Antibody swaps against a DUF1993 domain-containing protein

An arginine near the C-terminal end of the target, a DUF1993 domain-containing protein from Erythrobacteraceae, meets both chains of the starting antibody Fv. Two aspartates and an arginine from the heavy chain (HC) crowd around it, along with a leucine from the light chain (LC).

Target sequence: MSYSTAAIATFNNVLGTLDHLAAKAEAAGLPDNLLADAKLADDMFPLETQFRIAINQAYMGLGRVWGMDIPLDEAAYATFAEVRERLAAARDRITEAEEREAAPSDAEIDMTLPNGMRFVMQAHEYLRDWTMPNVYFHASTAYGLLRREGLALGKVDFMGFLLRYAKPPAA

Starting design: VH: QVQLVETGGGLVQPGGSLRLSCEASEISLRYYPLTWVRQAPGKGLEWVSLIDDRGDESLSDSLKGRFTVSRDNSKNTMNLEMNSLRAGDTAVYYCARGGTPHFYGMAVWGQGTTVTVSS VL: AIQLTQSPSSLSASVGDRVTITCQATHDIYYVLNWYQQKPGKAPKLLIYDATNLHTGVPSRFSGSGFGTTFTFTISSLQPEDIATYFCHQALWLTLIFGPGTKVEIK

Predicted structure:
């Protein structure tokens, strides 16, 4: 399995999980203002930003590794319905990437953060060591915030993509 | 408003073939599990086939070799090819879509199309 | 192969009664069991997914419980519009198996 094929599968799994979480929040009638108001700490991003950064991390990966020029989502998400729309749009771009050639695994990624820190990585290192930790961090934070707000969630809601592999208990 | 529409049902003789189509409007079939479910007159629900959000296909064991399921995301459709039809295949055939990408509770259903296999 | 049974196969109850339907699986299916309502001449409607979760728009008088091989569906106060057949459905192994259904009628 190529590094790029594994990344596509991971993007689909996590974005599908985020859509499932948003769907449960909407079905349970959680108020949309939680998107702006729920934070783990004063210096951490609110719930909508957790969703939005996970999406934007996928977009930046698609840009740097698949050469796709995708504008980042810079406006806050106001409703869980909008969150679900933005997740669907991101999955459409993931599907588009499957039809494109990814960069060679050792292609250079030169990334400078807003604080001026600069990282030079190979493409496979960028996805494995920068993109995926960020996506999971923000997805897990969104999960935790929703659960703290009273949504009935368990680990299986975070890892629903595993159900396709489930087998009967051993004899 | 009707979001899933099944077409292609009708009267067919034993041994014949039909192609059913399920077309979505105002909703996308992409990234969701899709299923065909049938119901014989006066009987319960019987699973026919599943396509998951990745496109992996599964059919009921009794229908393998006679039925084939497919998805065309560009047309927002799912299809069921039915061959070597028997009287026991007479039923209303429903298409359905999951409400989330990874869970298989079928949240959206079509109205069904009737297949009658009779000589 | 996994099979589901439902009990009772049919029941009659008065408006306001508590109604309970049981679904049994031949194999451990964990929590992956759904409940559907079907009224005559209509497509099925999802009521409960993953054993306990109410689907959007479903009245709170409907509930589900269970894990493993035994699952329960409850209508806390039967209403006239609840006349229907109720099906359980397991969704593991990329195979979707339905129970035989339970017909609910008003006395």
């Amino acid at each position: 399995m190529s590094y790029s094929t594994a990344a596509i599968a991971t993007f689909n799994n996590v974005l599908g999980t985020l859509d499932h979480l948003a769907a449960k929040a909407e079905a349970a009638g959680l108020p949309d203002n939680l998107l702006a108001d729920a934070k783990l700490a004063d210096d951490m991003f609110p719930l909508e930003t957790q969703f939005r950064i996970a999406i934007n991390q996928a977009y930046m990966g698609l840009g740097r590794v698949w050469g796709m020029d995708i504008p980042l989502d810079e406006a806050a998400y106001a409703t869980f319905a909008e969150v679900r729309e933005r997740l669907a749009a991101a999955r459409d771009r993931i599907t588009e990437a499957e039809e494109r050639e990814a960069a060679p695994s050792d292609a250079e990624i030169d990334m400078t953060l807003p604080n001026g820190m600069r990282f030079v990585m190979q493409a496979h290192e960028y996805l494995r060591d920068w993109t995926m930790p960020n996506v999971y961090f923000h997805a897990s934070t969104a999960y935790g915030l929703l659960r703290r707000e009273g949504l009935a969630l368990g680990k299986v809601d975070f890892m629903g993509f595993l159900l396709r592999y489930a087998k009967p208990p051993a004899a | 408003q009707v979001q899933l529409v099944e077409t292609g049902g009708g009267l067919v003789q034993p041994g014949g073939s039909l192609r059913l189509s399920c077309e979505a409007s105002e909703i996308s079939l992409r990234y969701y599990p899709l299923t065909w479910v049938r119901q014989a007159p006066g009987k319960g629900l019987e699973w026919v086939s599943l396509i998951d959000d990745r496109g992996d296909e599964s059919l009921s064991d009794s229908l393998k070799g006679r039925f084939t399921v497919s998805r065309d995301n560009s047309k927002n459709t799912m299809n069921l090819e039915m061959n070597s039809l028997r009287a026991g295949d007479t039923a209303v055939y429903y298409c359905a879509r999951g409400g989330t990408p990874h869970f298989y509770g079928m949240a959206v259903w079509g109205q069904g199309t009737t297949v009658t296999v009779s000589s | 192969a996994i099979q589901l049974t439902q009990s009772p196969s049919s029941l009659s109850a008065s408006v306001g009664d508590r109604v309970t339907i049981t679904c049994q699986a031949t194999h451990d299916i964990y929590y992956v069991l759904n409940w559907y309502q079907q009224k005559p001449g209509k497509a099925p409607k999802l009521l409960i997914y993953d054993a306990t979760n109410l689907h959007t728009g479903v009245p709170s008088r409907f509930s589900g419980s269970g894990f493993g091989t035994t699952f329960t569906f409850t209508i806390s106060s039967l209403q006239p519009e609840d006349i229907a057949t109720y099906f359980c459905h397991q969704a593991l192994w990329l195979t979707l198996i339905f129970g035989p259904g339970t017909k609910v009628e008003i006395k």

That arginine is Arg164. Numbering is sequential along each chain; antibody residues are marked HC or LC, and unmarked residues are the target's. All structures and binding effects here are computed predictions, not experimental findings. Each mutant is built from and compared with the current lead, initially the starting design.

1. Problem: HC Asp52, in CDR-H2, forms a salt bridge with Arg164. Should I worry that HC D52Y might wreck binding? Solution: No, it is predicted to enhance binding, and this mutant becomes the current lead. The tyrosine lies against Arg164 and the pose shifts. HC Arg54 escapes the like charge of Arg164 and pairs with Glu98, while HC Tyr31 loses its hydrogen bond to Thr95. Both the ring's packing and the better charge arrangement may contribute.

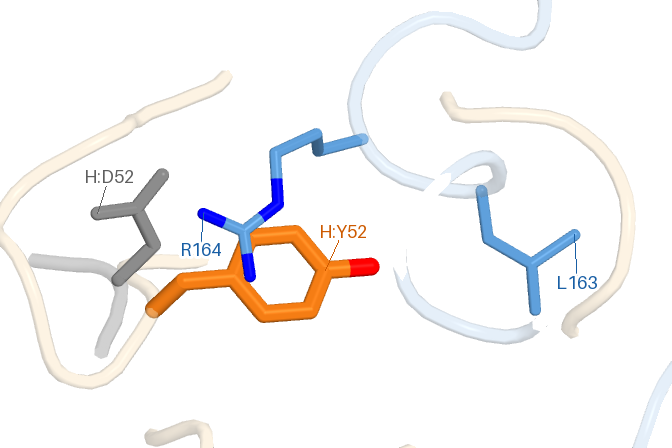
HC D52Y beside Leu163 and Arg164, with the old side chain gray, the new one orange and target residues blue. These views use one predicted model apiece and draw its polar contacts as dashes; the text goes by what most predictions agree on, which may be fewer bonds.

2. Problem: HC Tyr31, in CDR-H1, hydrogen-bonds to Asp92 and the Arg91 backbone, while LC Leu94, in CDR-L3, touches Arg164, Ala166 and Lys167. Would HC Y31D/LC L94F be worth keeping? Solution: No, predicted binding declines sharply. No reliable pose emerges. Aspartate might repel Asp92, or phenylalanine might crowd its neighbors, but the effects cannot be separated.

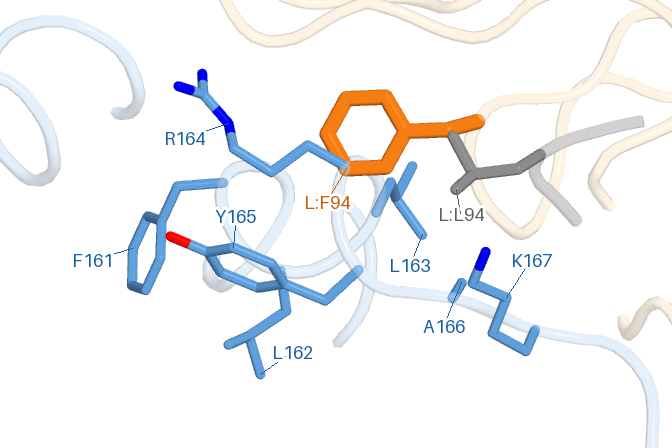
LC L94F laid onto the current lead's pose, near Arg164, Ala166 and Lys167.

3. Problem: HC Tyr31 rests against Arg91 as well as bonding to Asp92. Is HC Y31W likely to harm binding? Solution: Yes, it is predicted to be harmful. Tryptophan still touches Arg91 but makes none of tyrosine's hydrogen bonds, suggesting that a larger ring cannot replace a well-placed polar group.

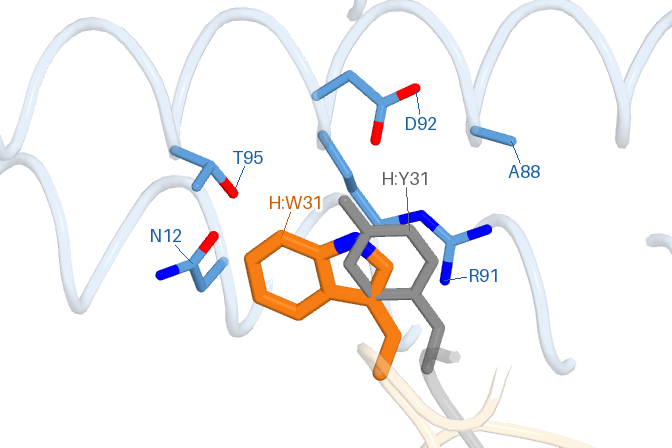
HC Y31W with Arg91, Asp92 and Thr95.

4. Problem: LC Leu92, in CDR-L3, contacts Val156. Is there reason to fear for binding with LC L92I? Solution: Yes, binding is predicted to worsen greatly. The complex cannot be modelled with confidence. Isoleucine is similarly hydrophobic but branches closer to the backbone, so shape may be what matters here.

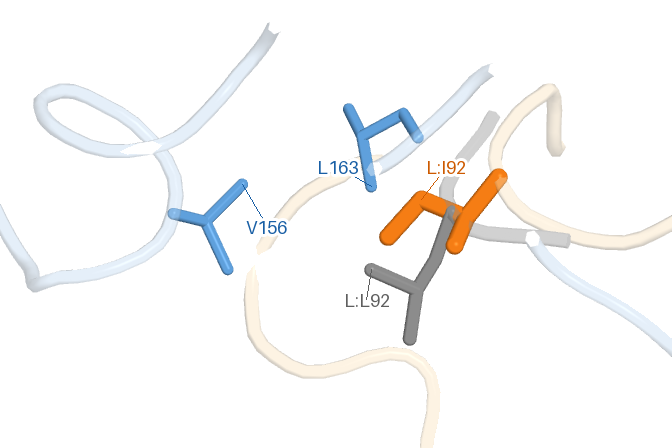
LC L92I with Val156 and Leu163.

5. Problem: HC Tyr52 lies against Arg164. If HC Y52F were adopted, would it be worth keeping? Solution: Not especially; predicted binding barely changes, and tyrosine stays. Phenylalanine keeps the Arg164 contact, although HC Asp56 loses its own. The ring appears to matter more than the hydroxyl.

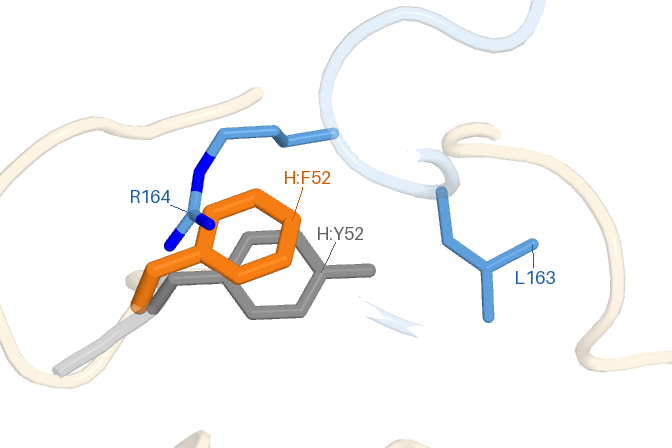
HC Y52F with Leu163 and Arg164.

6. Problem: HC Ser58, in CDR-H2, has no lasting contact with the target. Is HC S58Y likely to be harmful? Solution: No, it is predicted to help, and the swap joins the current lead. The tyrosine reaches Arg164, probably offering its flat, charged group more packing surface. Elsewhere, HC His102 gains a hydrogen bond to the Thr17 backbone and LC Leu96 meets Leu163, though HC Asp53 loses its salt bridge with Arg91.

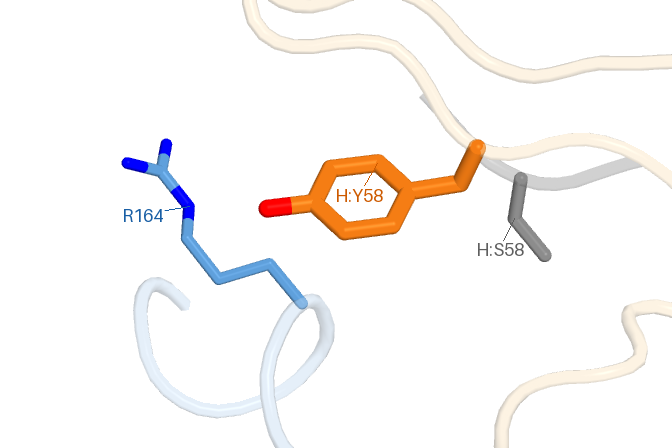
HC S58Y with Arg164.

7. Problem: LC Trp93, in CDR-L3, lies along Ala166, Lys167 and Pro168. Should I be worried about LC W93A? Solution: Yes, binding is predicted to fall steeply. No dependable pose is found. A methyl group probably cannot cover this target loop as the broad indole ring does.

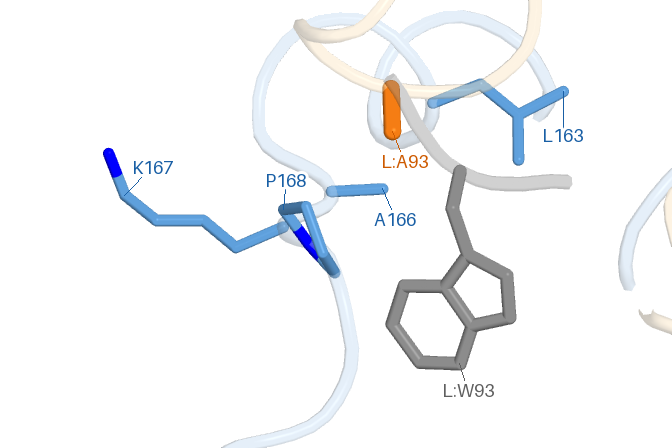
LC W93A with Ala166, Lys167 and Pro168.

8. Problem: HC Pro101, in CDR-H3, sits against Gly16 and Asp19 on a target helix. Would HC P101E earn its place? Solution: No, predicted binding is far poorer. Glutamate forms a salt bridge with Arg91, but HC His102 loses contacts with Thr17 and LC Leu94 leaves Leu163. The new charge pair apparently cannot make up for proline's compact shape and its restraint on the loop.

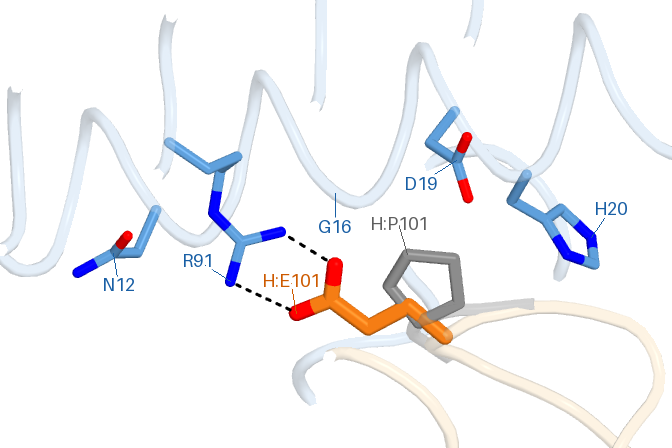
HC P101E with Gly16, Asp19 and Arg91.

9. Problem: HC Pro101 therefore remains against Gly16 and Asp19. Is HC P101R likely to hurt binding? Solution: Yes, the predicted harm is large. Arginine could in principle pair with Asp19, but no trustworthy pose results. With both charges faring badly, size or loop geometry is the likelier issue.

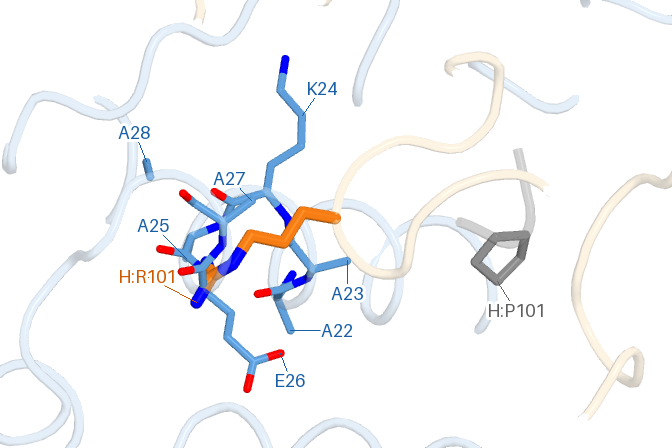
HC P101R laid onto the current lead's pose, near Ala23, Lys24 and Ala27.

10. Problem: LC Trp93 covers the loop from Ala166 to Pro168. Should I worry that LC W93G might spoil binding? Solution: Yes, much weaker binding is predicted. The antibody's placement becomes uncertain. Like alanine, glycine removes the ring, which points to lost packing as the shared cause.

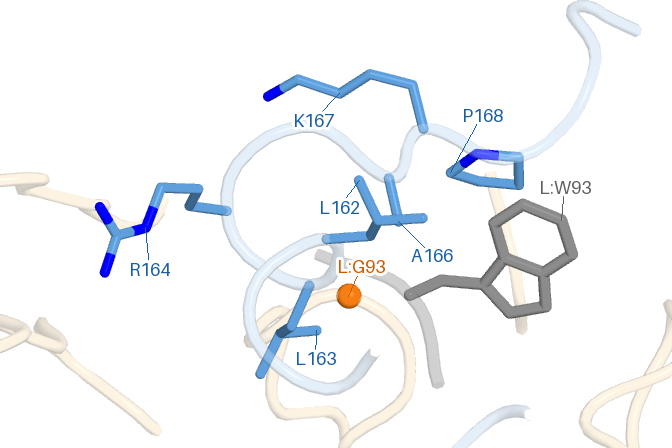
LC W93G laid onto the current lead's pose, near Ala166, Lys167 and Pro168.

11. Problem: HC His102, in CDR-H3, nestles among Gly16, Thr17, His20, Gly160 and Phe161, hydrogen-bonding to Thr17. LC Tyr31, in CDR-L1, bonds to Asp157 and the Gly154 backbone. Would HC H102D/LC Y31G be worth adopting? Solution: No, predicted binding drops severely. There is no reliable pose to inspect. Each swap removes a ring that both packs and hydrogen-bonds, so either could be responsible.

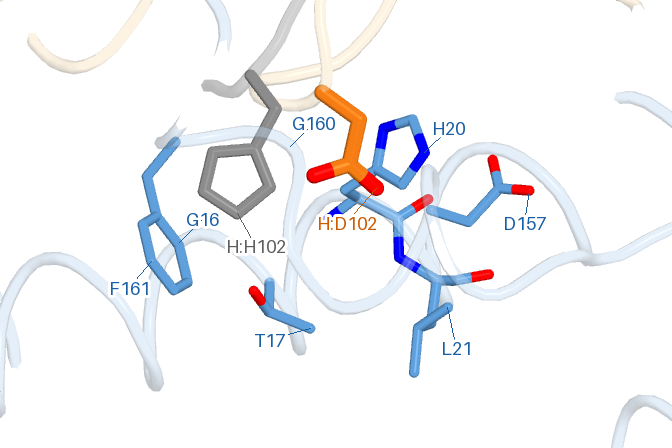
HC H102D laid onto the current lead's pose, among Gly16, Thr17, His20, Gly160 and Phe161.

12. Problem: HC Tyr32, in CDR-H1, hydrogen-bonds to Arg84, and LC Leu92 touches Val156. Is HC Y32Q/LC L92I likely to be harmful? Solution: Yes, it is predicted to be very harmful. The pose is again uncertain. LC L92I did badly alone and may suffice to explain this, leaving the glutamine's effect unknown.

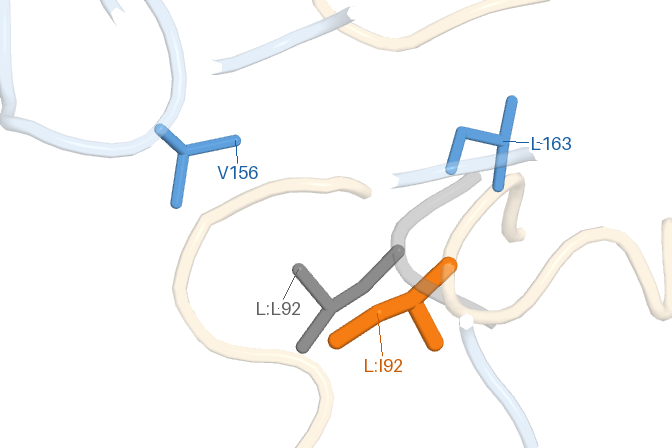
LC L92I laid onto the current lead's pose, near Val156 and Leu163.

13. Problem: HC Tyr52 contacts Arg164, and LC His27, in CDR-L1, rests on Pro168 and Pro169. Should HC Y52K/LC H27W concern me? Solution: Yes, binding is predicted to suffer greatly. No convincing complex is obtained. Lysine would put a positive charge beside Arg164, and tryptophan may be too bulky beside the prolines, but neither swap is tested alone.

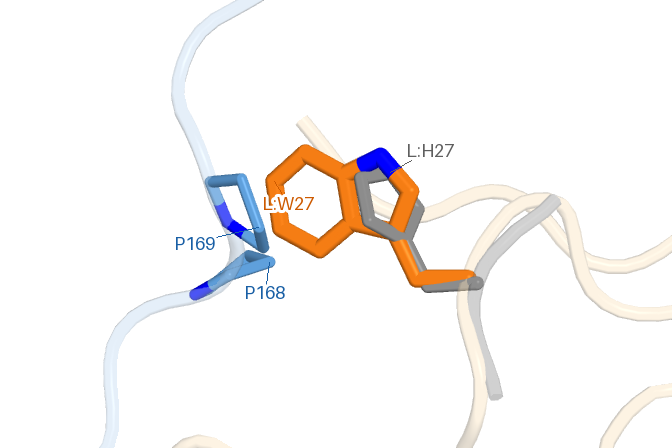
LC H27W laid onto the current lead's pose, near Pro168 and Pro169.

14. Problem: HC Tyr31 touches Arg91 and hydrogen-bonds to Asp92, while LC His27 meets Pro168 and Pro169. Would HC Y31H/LC H27V be worth keeping? Solution: Yes, predicted binding improves, and both swaps enter the current lead. HC His31 packs against Arg91 and Asp92 and keeps a hydrogen bond to the latter, while LC Val27 touches Pro169. HC Tyr104 gains a hydrogen bond to the Gly160 backbone, and the HC Gly99 backbone replaces HC Tyr32 in bonding to Arg84. Smaller side chains may let the loops settle better, though this mutant alone cannot assign the credit.

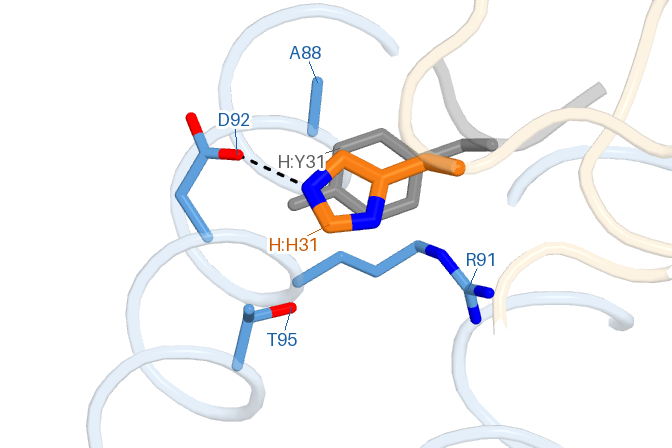
HC Y31H with Ala88, Arg91, Asp92 and Thr95.

15. Problem: HC Tyr58 lies against Arg164. HC Tyr104, in CDR-H3, touches His20 and hydrogen-bonds to the backbones of Asp157 and Gly160. Is HC Y58S/Y104F likely to harm binding? Solution: Yes, weaker binding is predicted. Serine loses the Arg164 contact, and phenylalanine packs against His20, Val156 and Gly160 without the hydrogen bonds. Undoing the gain of mutant 6 could explain the decline, so the hydroxyl's own value remains uncertain.

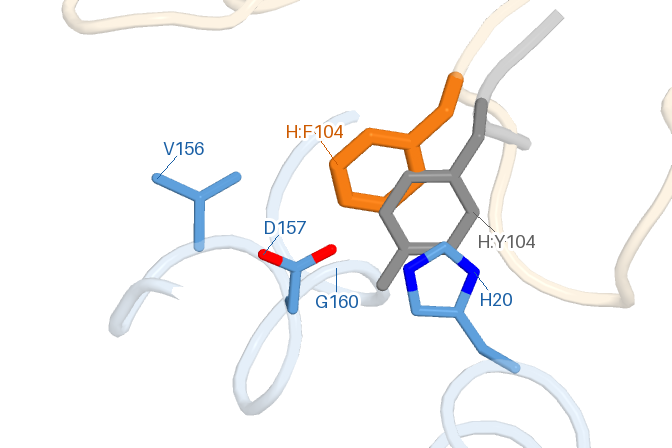
HC Y104F with His20, Val156, Asp157 and Gly160.

16. Problem: LC Val27 touches Pro169. Should I worry about restoring histidine with LC V27H? Solution: Yes, binding is predicted to worsen. Histidine still meets Pro169, and LC Tyr30 gains a contact with Val156. However, LC Ile2 leaves Pro168, LC Leu94 leaves Leu163, and HC Tyr104 loses its bond to Gly160. This isolates a benefit of valine, perhaps through better seating of the surrounding residues.

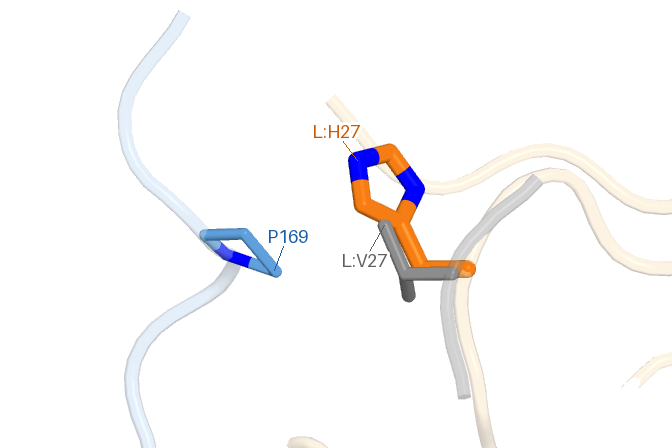
LC V27H with Pro169.

17. Problem: HC Asp56, in CDR-H2, forms a salt bridge with Arg164, and HC Thr100, in CDR-H3, touches His20. If HC D56A/T100D were adopted, would it be worth keeping? Solution: No, predicted binding declines sharply. Alanine makes no steady contact, while aspartate keeps the His20 contact and adds a hydrogen bond to it. New bonds form to the Arg164 backbone, but those to the Thr17 and Gly160 backbones disappear. The lost salt bridge or a new negative charge near Asp19 may be responsible; the two are not separated.

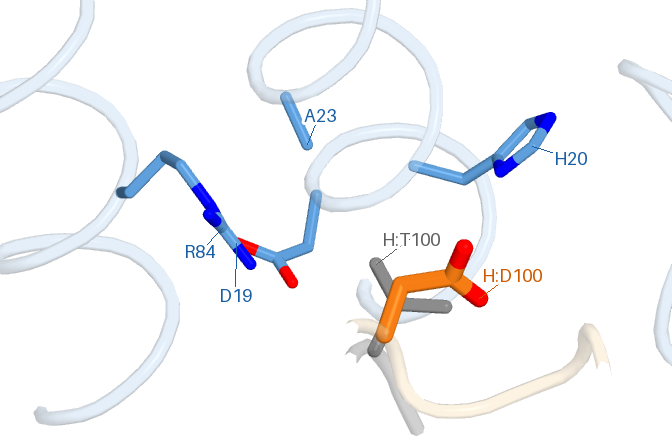
HC T100D with Asp19, His20, Ala23 and Arg84.

The best design overall is mutant 14, which carries HC Y31H/D52Y/S58Y and LC H27V. It is predicted to bind far better than the starting design, and its interface is modelled with confidence.

Final design: VH: QVQLVETGGGLVQPGGSLRLSCEASEISLRHYPLTWVRQAPGKGLEWVSLIYDRGDEYLSDSLKGRFTVSRDNSKNTMNLEMNSLRAGDTAVYYCARGGTPHFYGMAVWGQGTTVTVSS VL: AIQLTQSPSSLSASVGDRVTITCQATVDIYYVLNWYQQKPGKAPKLLIYDATNLHTGVPSRFSGSGFGTTFTFTISSLQPEDIATYFCHQALWLTLIFGPGTKVEIK

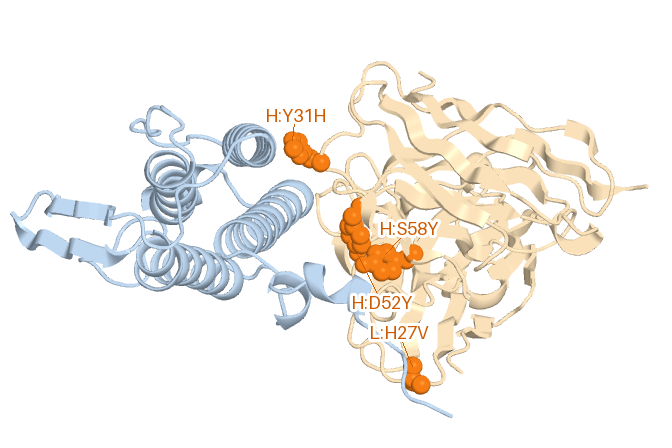
The whole final complex, with the target pale blue, the antibody pale orange and side chains that differ from the start as orange spheres.

What does this target want from a binder? Around Arg164, the predictions favor aromatic rings: tyrosine or phenylalanine at HC 52 and tyrosine at HC 58. Salt bridges from HC Asp56 to Arg164 and from HC Arg54 to Glu98 accompany them. At HC 31, they favor a ring that can hydrogen-bond to Asp92, as histidine and tyrosine do.

Against the helices bearing Gly16 and Gly160, the preferred CDR-H3 keeps HC Pro101. It also keeps HC Thr100, HC His102 and HC Tyr104, though these are changed only in paired swaps. On the light chain, the predictions favor closely fitting hydrophobic groups: LC Leu92 on Val156, LC Trp93 along Ala166 to Pro169, and LC Val27 beside Pro169.

They argue against long charged side chains at HC 101, tryptophan at HC 31, isoleucine at LC 92 and tiny residues at LC 93. Even a swap that adds a salt bridge or hydrogen bond can weaken predicted binding when the surrounding fit is disturbed.